Target, response regulator receiver protein from Cyanophyceae: MDTLQQSVHSEPTYMVTKGIGCLKKTPLILAVDDDEDNLLLLTYTLEPLNCSVITAVDGQTALNKARSEQPDLILLDIMLYPIDGIQIVSELKQDPNTKDIPVVAVTALARSDDRERILTAGCNDYISKPYMLDEMEAIIRRYLC

Starting minibinder: MSELLKIAKALAKSPNFKSILRELIREGKIRVELNPTKELEPDEEPKVVLGLNKKTKKWEAFEVYASEFKPDGTFVDENGNEYSAMQLKEPQ

Folding the sequences together gives this model.
């Protein structure tokens, strides 16, 4: 069955190679940030890269959408107000329905102990603000297959 | 005016903002940095920025010196309007 998904950016970004078996589809990204403008900036910059973006402004919405929409990747701002983003990562990774979804933390470069907490909670990677879109694209490509 | 600023101004005025931005990024004509932050080092040249007006949600082109960014990556124009920022950079 062809799993190429409908999206406004329907052009597939990855090729199936012999022996790998990846199916082409527009990746679905869940972006989580309590600042709606940050989410809008991400949408404007990721959609040109042929990604479909859904958004959440708080942790509970993020958990609900992760379960219901089954994104291919979650970009999570760790500094969510009022809920600590590390708690959200822990909940995602404890739930069998979402534990396998890669989570990339988006973090201001504040303290090294925050990065250790992020990785210990189960984040697959992190990216520091400010970041080049090239850096974000590279992380996204790393986790899509 | 710099070539990058001309691009930013044309982009901000365009009814095809998203599609033109997409093409410029995909063709490697520009690079984009999100959440630019205040820099303490002197900067003789301003940064070319697409600002998203926090109230109206409209895009405008600016030249912003690094010292003019707030720590959260926003900036304020001469009329007090606050913007979220996307910095355009030349390709490498």
């Amino acid at each position: 069955m062809d799993t190429l998904q409908q999206s406004v950016h329907s052009e597939p970004t990855y090729m199936v190679t012999k022996g790998i078996g990846c199916l082409k589809k527009t990746p679905l990204i869940l972006a989580v940030d309590d600042d709606e403008d940050n989410l809008l900036l991400l949408t404007y910059t990721l959609e040109p890269l042929n990604c479909s973006v859904i958004t959440a402004v708080d942790g509970q919405t993020a958990l609900n959408k992760a379960r219901s929409e089954q994104p291919d990747l979650i970009l999570l701002d760790i500094m969510l107000y009022p809920i600590d983003g590390i708690q959200i990562v822990s909940e995602l990774k404890q739930d069998p329905n979402t534990k396998d979804i890669p989570v990339v933390a988006v973090t201001a470069l504040a303290r090294s102990d925050d990065r250790e907490r992020i990785l210990t909670a189960g984040c697959n990677d992190y990216i520091s603000k400010p970041y080049m879109l090239d850096e974000m694209e590279a992380i996204i490509r790393r986790y899509l297959c | 005016m710099s070539e990058l600023l001309k691009i930013a101004k044309a982009l901000a005025k365009s009814p095809n903002f998203k599609s033109i931005l997409r093409e410029l990024i995909r063709e490697g004509k520009i690079r984009v940095e999100l959440n630019p932050t205040k820099e303490l080092e002197p900067d003789e040249e301003p940064k070319v920025v697409l600002g998203l007006n926090k109230k109206t949600k409209k895009w405008e082109a600016f030249e912003v010196y690094a010292s003019e960014f707030k720590p959260d990556g926003t900036f304020v124009d001469e009329n007090g309007n606050e913007y979220s920022a996307m910095q355009l950079k030349e390709p490498q």

All structures and binding outcomes were predicted by computation, and none was measured.

## Candidate 1

The L34Y/N35S/K57R variant was predicted to engage the target less strongly than the starting design, the initial baseline. Binder Y34 kept leucine's backbone hydrogen bond to target Y131 but lost its packing on T45 and L133, perhaps because the ring fitted poorly. Binder S35 lost the hydrogen bond to target N38, while R57 preserved the salt bridge to target D37.

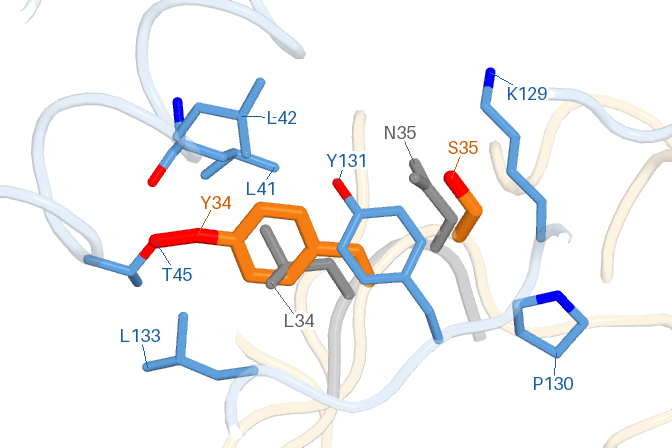
L34Y and N35S near target L41, K129, Y131 and L133, with old side chains gray, new ones orange and target residues blue. Dashes in these pictures mark polar contacts in a single prediction; the text goes by what most predictions agree on, which may be fewer bonds.

## Candidate 2

In silico, I25A/V32P/K54L/S84N lowered affinity sharply. No reliable complex emerged. In the baseline, binder I25 and V32 rested on target L133, while K54 and S84 made polar contacts with target D37. Proline lacks an amide hydrogen and may have disrupted V32's backbone pairing with target L133, although its effect was not isolated.

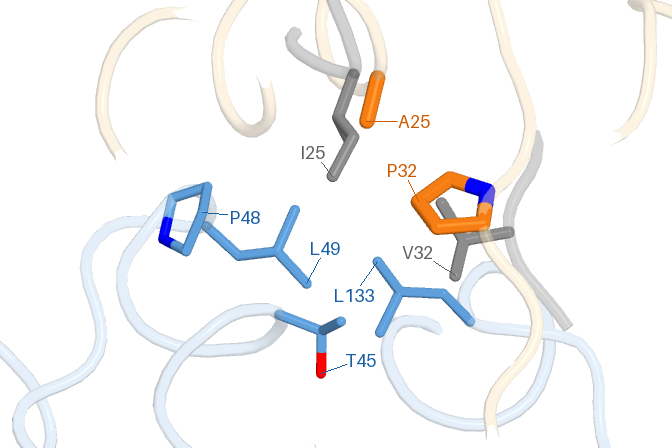
V32P and I25A laid onto the baseline pose, near target T45, P48, L49 and L133.

## Candidate 3

Predicted affinity after L21V stood below that of the baseline. L21, in the binder's second helix, only grazed target Y44, and the shorter valine made no lasting contact. So small a contact change did not readily explain the loss.

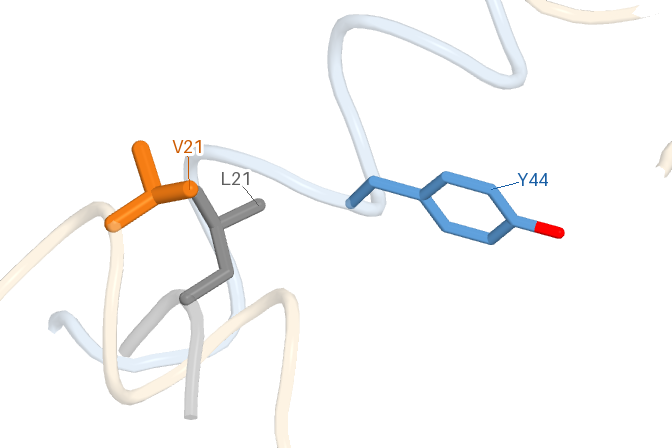
L21V beside target Y44.

## Candidate 4

The K18R/R22D/R26L/P36A variant was modelled as much the weaker binder. In the binder's second helix, R18 retained the salt bridge to target E47, but positions 22 and 26 both lost hydrogen bonds to target N50, and D22 scarcely reached target P48. Binder position 36 remained marginal. The helix probably lost part of its grip.

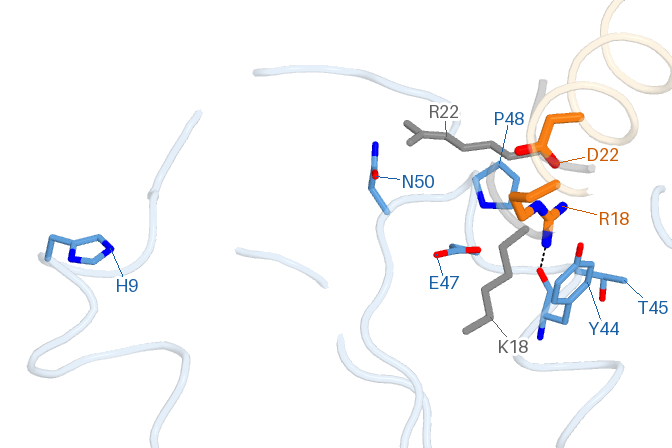
K18R and R22D near target Y44, E47, P48 and N50.

## Candidate 5

Here V32M lowered predicted binding. This position in the binder's first strand kept its backbone hydrogen bond to target L133 but no longer packed against that residue, suggesting that the long, flexible methionine fitted less well than valine.

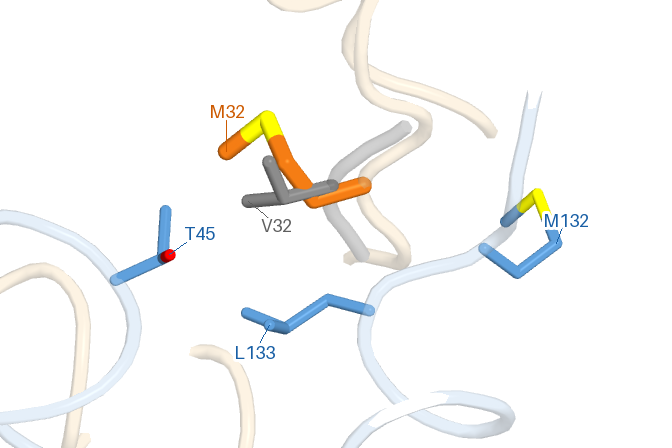
V32M near target T45, M132 and L133.

## Candidate 6

Modelled engagement of the target by the V32A variant waned. Alanine kept both the hydrogen bond and the packing with target L133. Binder R22 gained contacts with target L49 and E137, and binder M86 exchanged target T45 for L133. These contacts left the decline unexplained, though valine's branched, strand-favoring shape may have mattered.

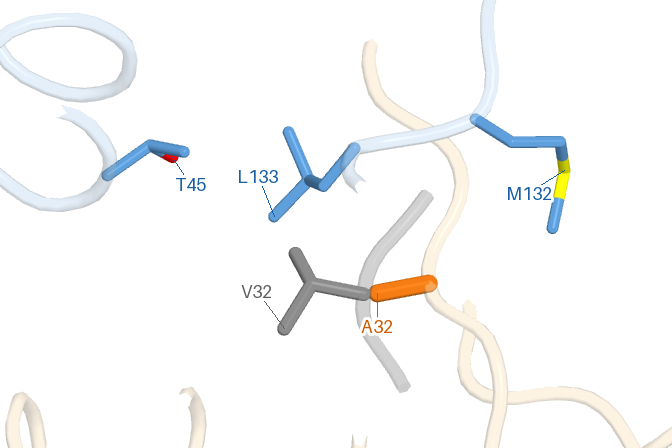
V32A near target T45, M132 and L133.

## Candidate 7

The E33L variant was predicted to engage the target more strongly than the baseline did. In the binder's first strand, glutamate had lain against target P130 and M132; leucine kept both and added Y131. A nonpolar side chain probably suited this largely hydrophobic loop better than a charged one. E33L was carried forward.

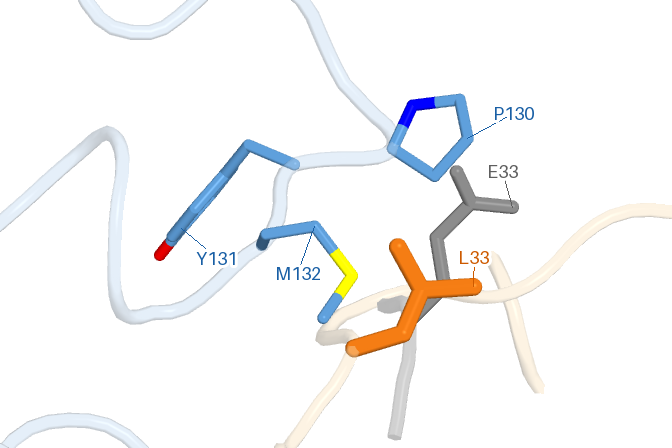
E33L against target P130, Y131 and M132.

## Candidate 8

In silico, K18M/K54V/W59F/S84P raised affinity. Binder M18 gave up a salt bridge to target E47 and extended its packing from Y44 to T45 and P48. In a binder loop, V54 traded salt bridges to target D35 and D37 for packing on D37 and L40. Binder F59 stayed on target L41 and Y44, while P84 lost a hydrogen bond to target D37 but reached L41.

The pose shifted, bringing binder R22 onto target L49, L133 and the T45 backbone, and breaking the salt bridge from binder R31 to target D134. Broader nonpolar coverage of the target helix plausibly outweighed the lost polar contacts, but no single substitution could be credited. All four entered the baseline.

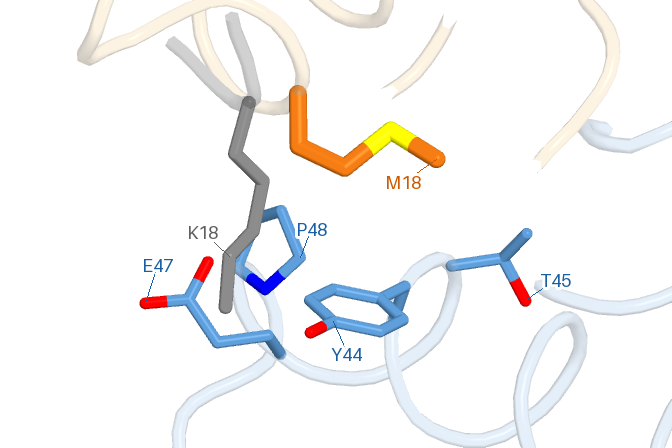
K18M near target Y44, T45, E47 and P48, with the old binder laid onto the new pose.

## Candidate 9

Computed affinity after R22Y/L34G/P36Q/L52Q stood far below that of the baseline, and the binder could not be placed with confidence. Binder R22 had formed a salt bridge with target E137, which tyrosine could not replace. Binder L34 had packed against target Y131 and L133, and L52 against target L40, L41 and Y44. Glycine and glutamine probably served these hydrophobic patches poorly.

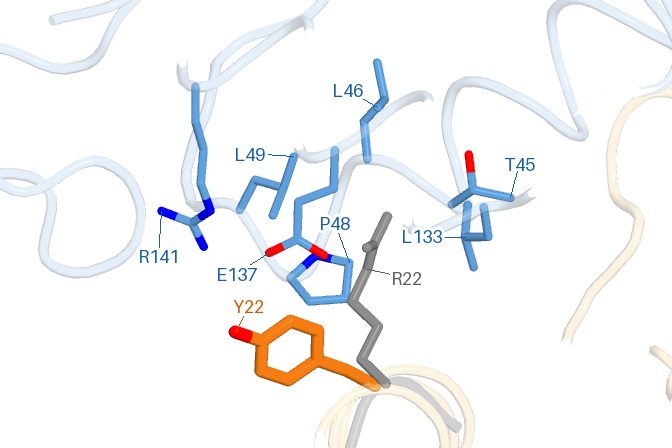
R22Y laid onto the baseline pose, near target T45, L49, L133 and E137.

## Candidate 10

The I25L/V32I/L33I/L34P variant was predicted to be by far the weaker binder, with no dependable pose. The original residues had together covered target P130 through D134. Three substitutions were conservative, whereas proline may have broken the backbone pairing between binder position 34 and target Y131.

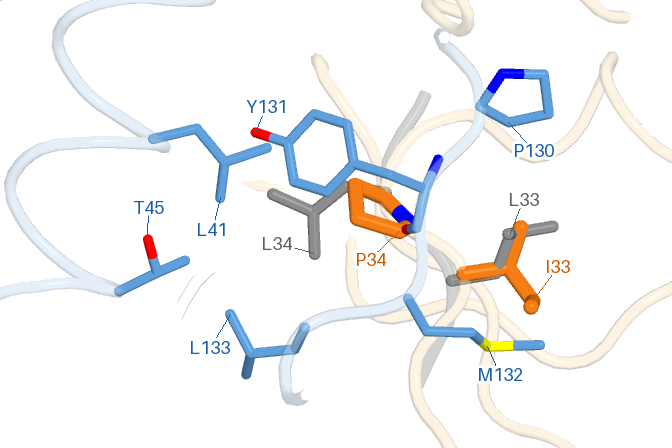
L34P and L33I laid onto the baseline pose, near target P130, Y131, M132 and L133.

## Candidate 11

Here V54R lowered computed binding. Arginine in this binder loop formed a salt bridge with target D37 but lost valine's contact with L40. Nonpolar packing appeared to be worth more at this position than charge pairing.

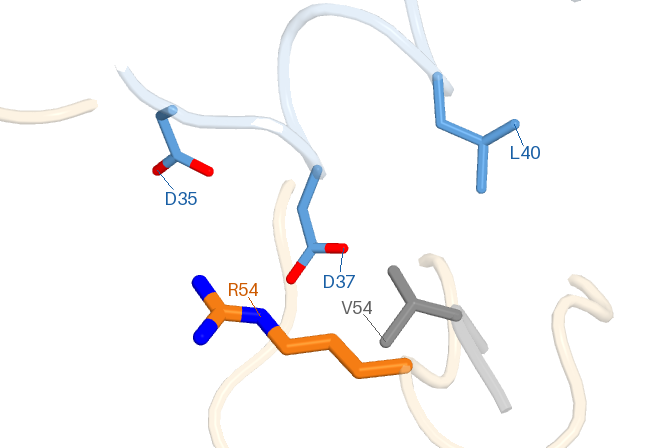
V54R near target D35, D37 and L40.

## Candidate 12

Predicted engagement by the L21I/V32N/L52M variant fell steeply, leaving its placement uncertain. In the baseline, binder V32 had packed against target L133, which binder L21 only brushed, and L52 had covered target L40, L41 and Y44. A polar asparagine may have been unwelcome against a leucine, but the three effects could not be separated.

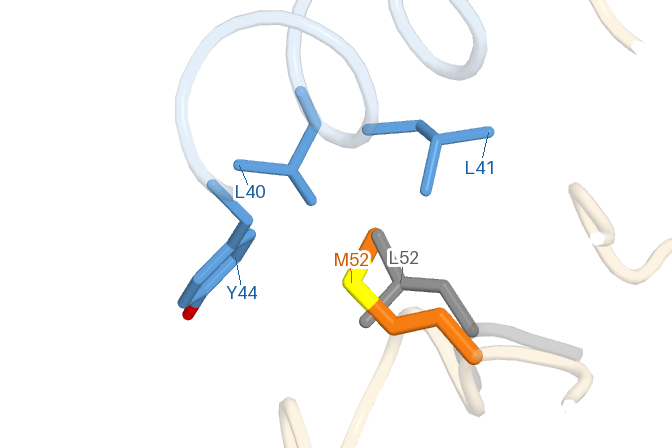
L52M laid onto the baseline pose, near target L40, L41 and Y44.

## Candidate 13

The P42E variant was predicted to engage the target about as strongly as the baseline did. Neither residue at this binder loop position made sustained contact with the target, and the substitution was not retained.

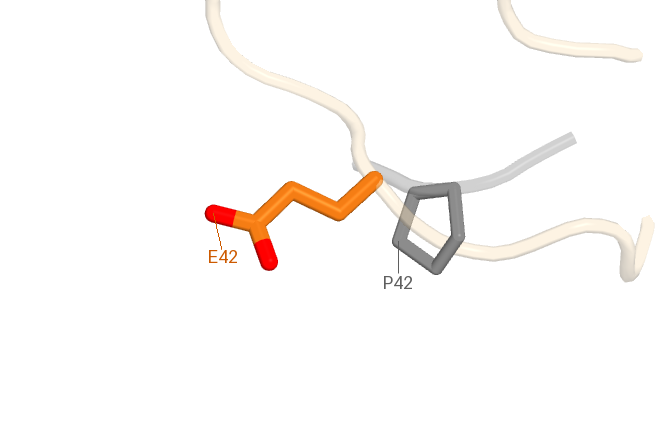
P42E, with no target residue close enough to be drawn.

## Candidate 14

In silico, R22E/L52M/D72P/M86I lowered affinity greatly. Binder E22 kept only target P48, losing T45, L49, L133 and the salt bridge to E137, which glutamate might instead repel. Binder M52 lost target Y44, P72 lay at the fringe of the interface, and I86 stayed on target L41. The pose also shifted, and binder I25 left target L133 and D134, so several losses may have contributed.

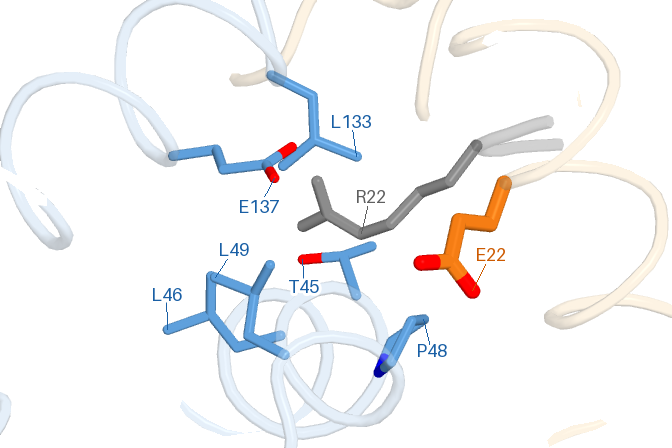
R22E near target P48, L49, L133 and E137.

## Candidate 15

Expected affinity after R31E/V32Y/L52Y stood far below that of the baseline, and no convincing bound arrangement was found. Binder R31, V32 and L52 had contacted target M132, L133 and the L40/L41/Y44 patch, respectively. The two tyrosines may have been too bulky for sites that had held smaller aliphatic side chains.

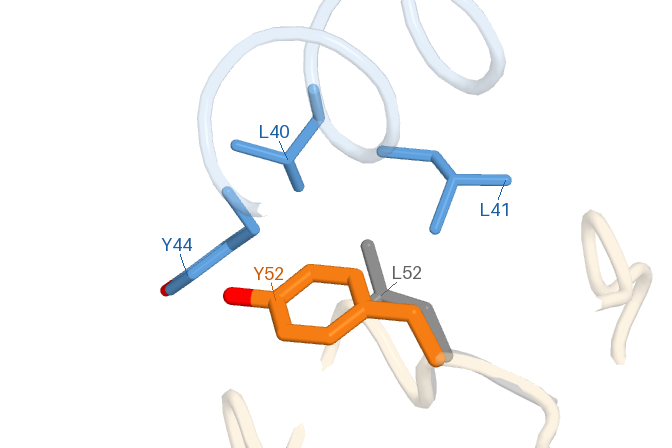
L52Y laid onto the baseline pose, near target L40, L41 and Y44.

## Candidate 16

The K13N/L34V/N81D variant was modelled as a stronger binder than the baseline. Binder V34 preserved leucine's backbone hydrogen bond to target Y131 and its packing on Y131 and L133. Binder positions 13 and 81 had no stable target contact before or after. Valine may have steadied the first strand, but the contacts did not account for the gain. All three substitutions were kept.

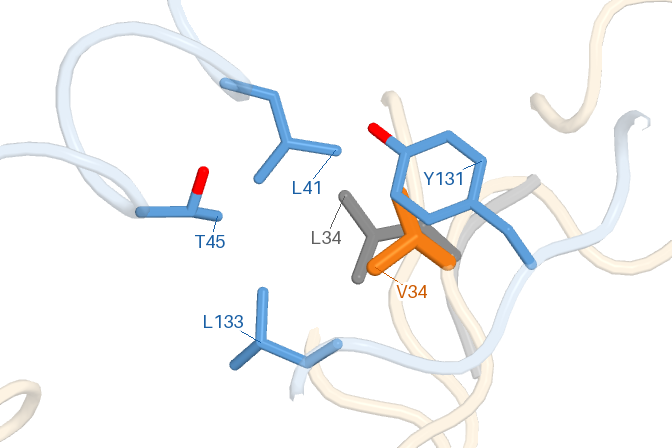
L34V near target L41, T45, Y131 and L133.

## Final design and target preferences

Candidate 16 was the best overall, with predicted binding far stronger than that of the starting design and a confidently modelled interface. It carried K13N, K18M, E33L, L34V, K54V, W59F, N81D and S84P.

Final sequence: MSELLKIAKALANSPNFMSILRELIREGKIRVLVNPTKELEPDEEPKVVLGLNVKTKKFEAFEVYASEFKPDGTFVDENGDEYPAMQLKEPQ

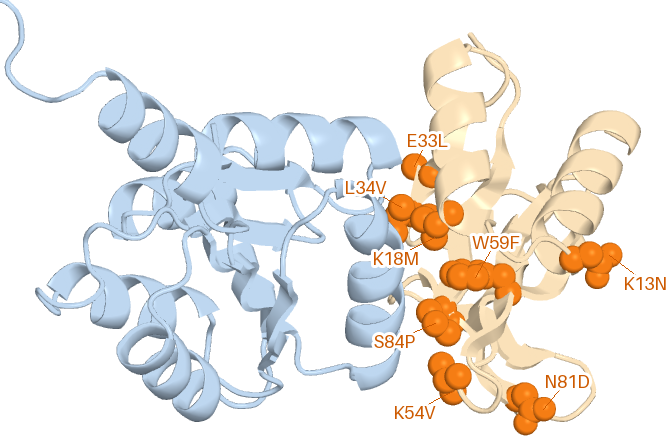
The final complex, with the target pale blue, the binder pale orange and side chains that differ from the start as orange spheres.

The predictions favored a binder strand paired through its backbone with target Y131 and L133, bearing compact valines at positions 32 and 34 and a nonpolar leucine at 33. They also favored hydrophobic coverage of the target's helical surface from D37 to P48, supplied by binder M18, L52, V54, F59, P84 and M86. From the binder's second helix, I25 packed against target L133, and the long, positive R22 combined packing with a salt bridge to target E137.

Individually, the predictions disfavored methionine or alanine at binder position 32, valine at 21 and arginine at 54. On the less certain evidence of combined substitutions, they also argued against proline or glycine in the pairing strand, acidic residues at 22, and polar or bulky aromatic residues at 32 and 52.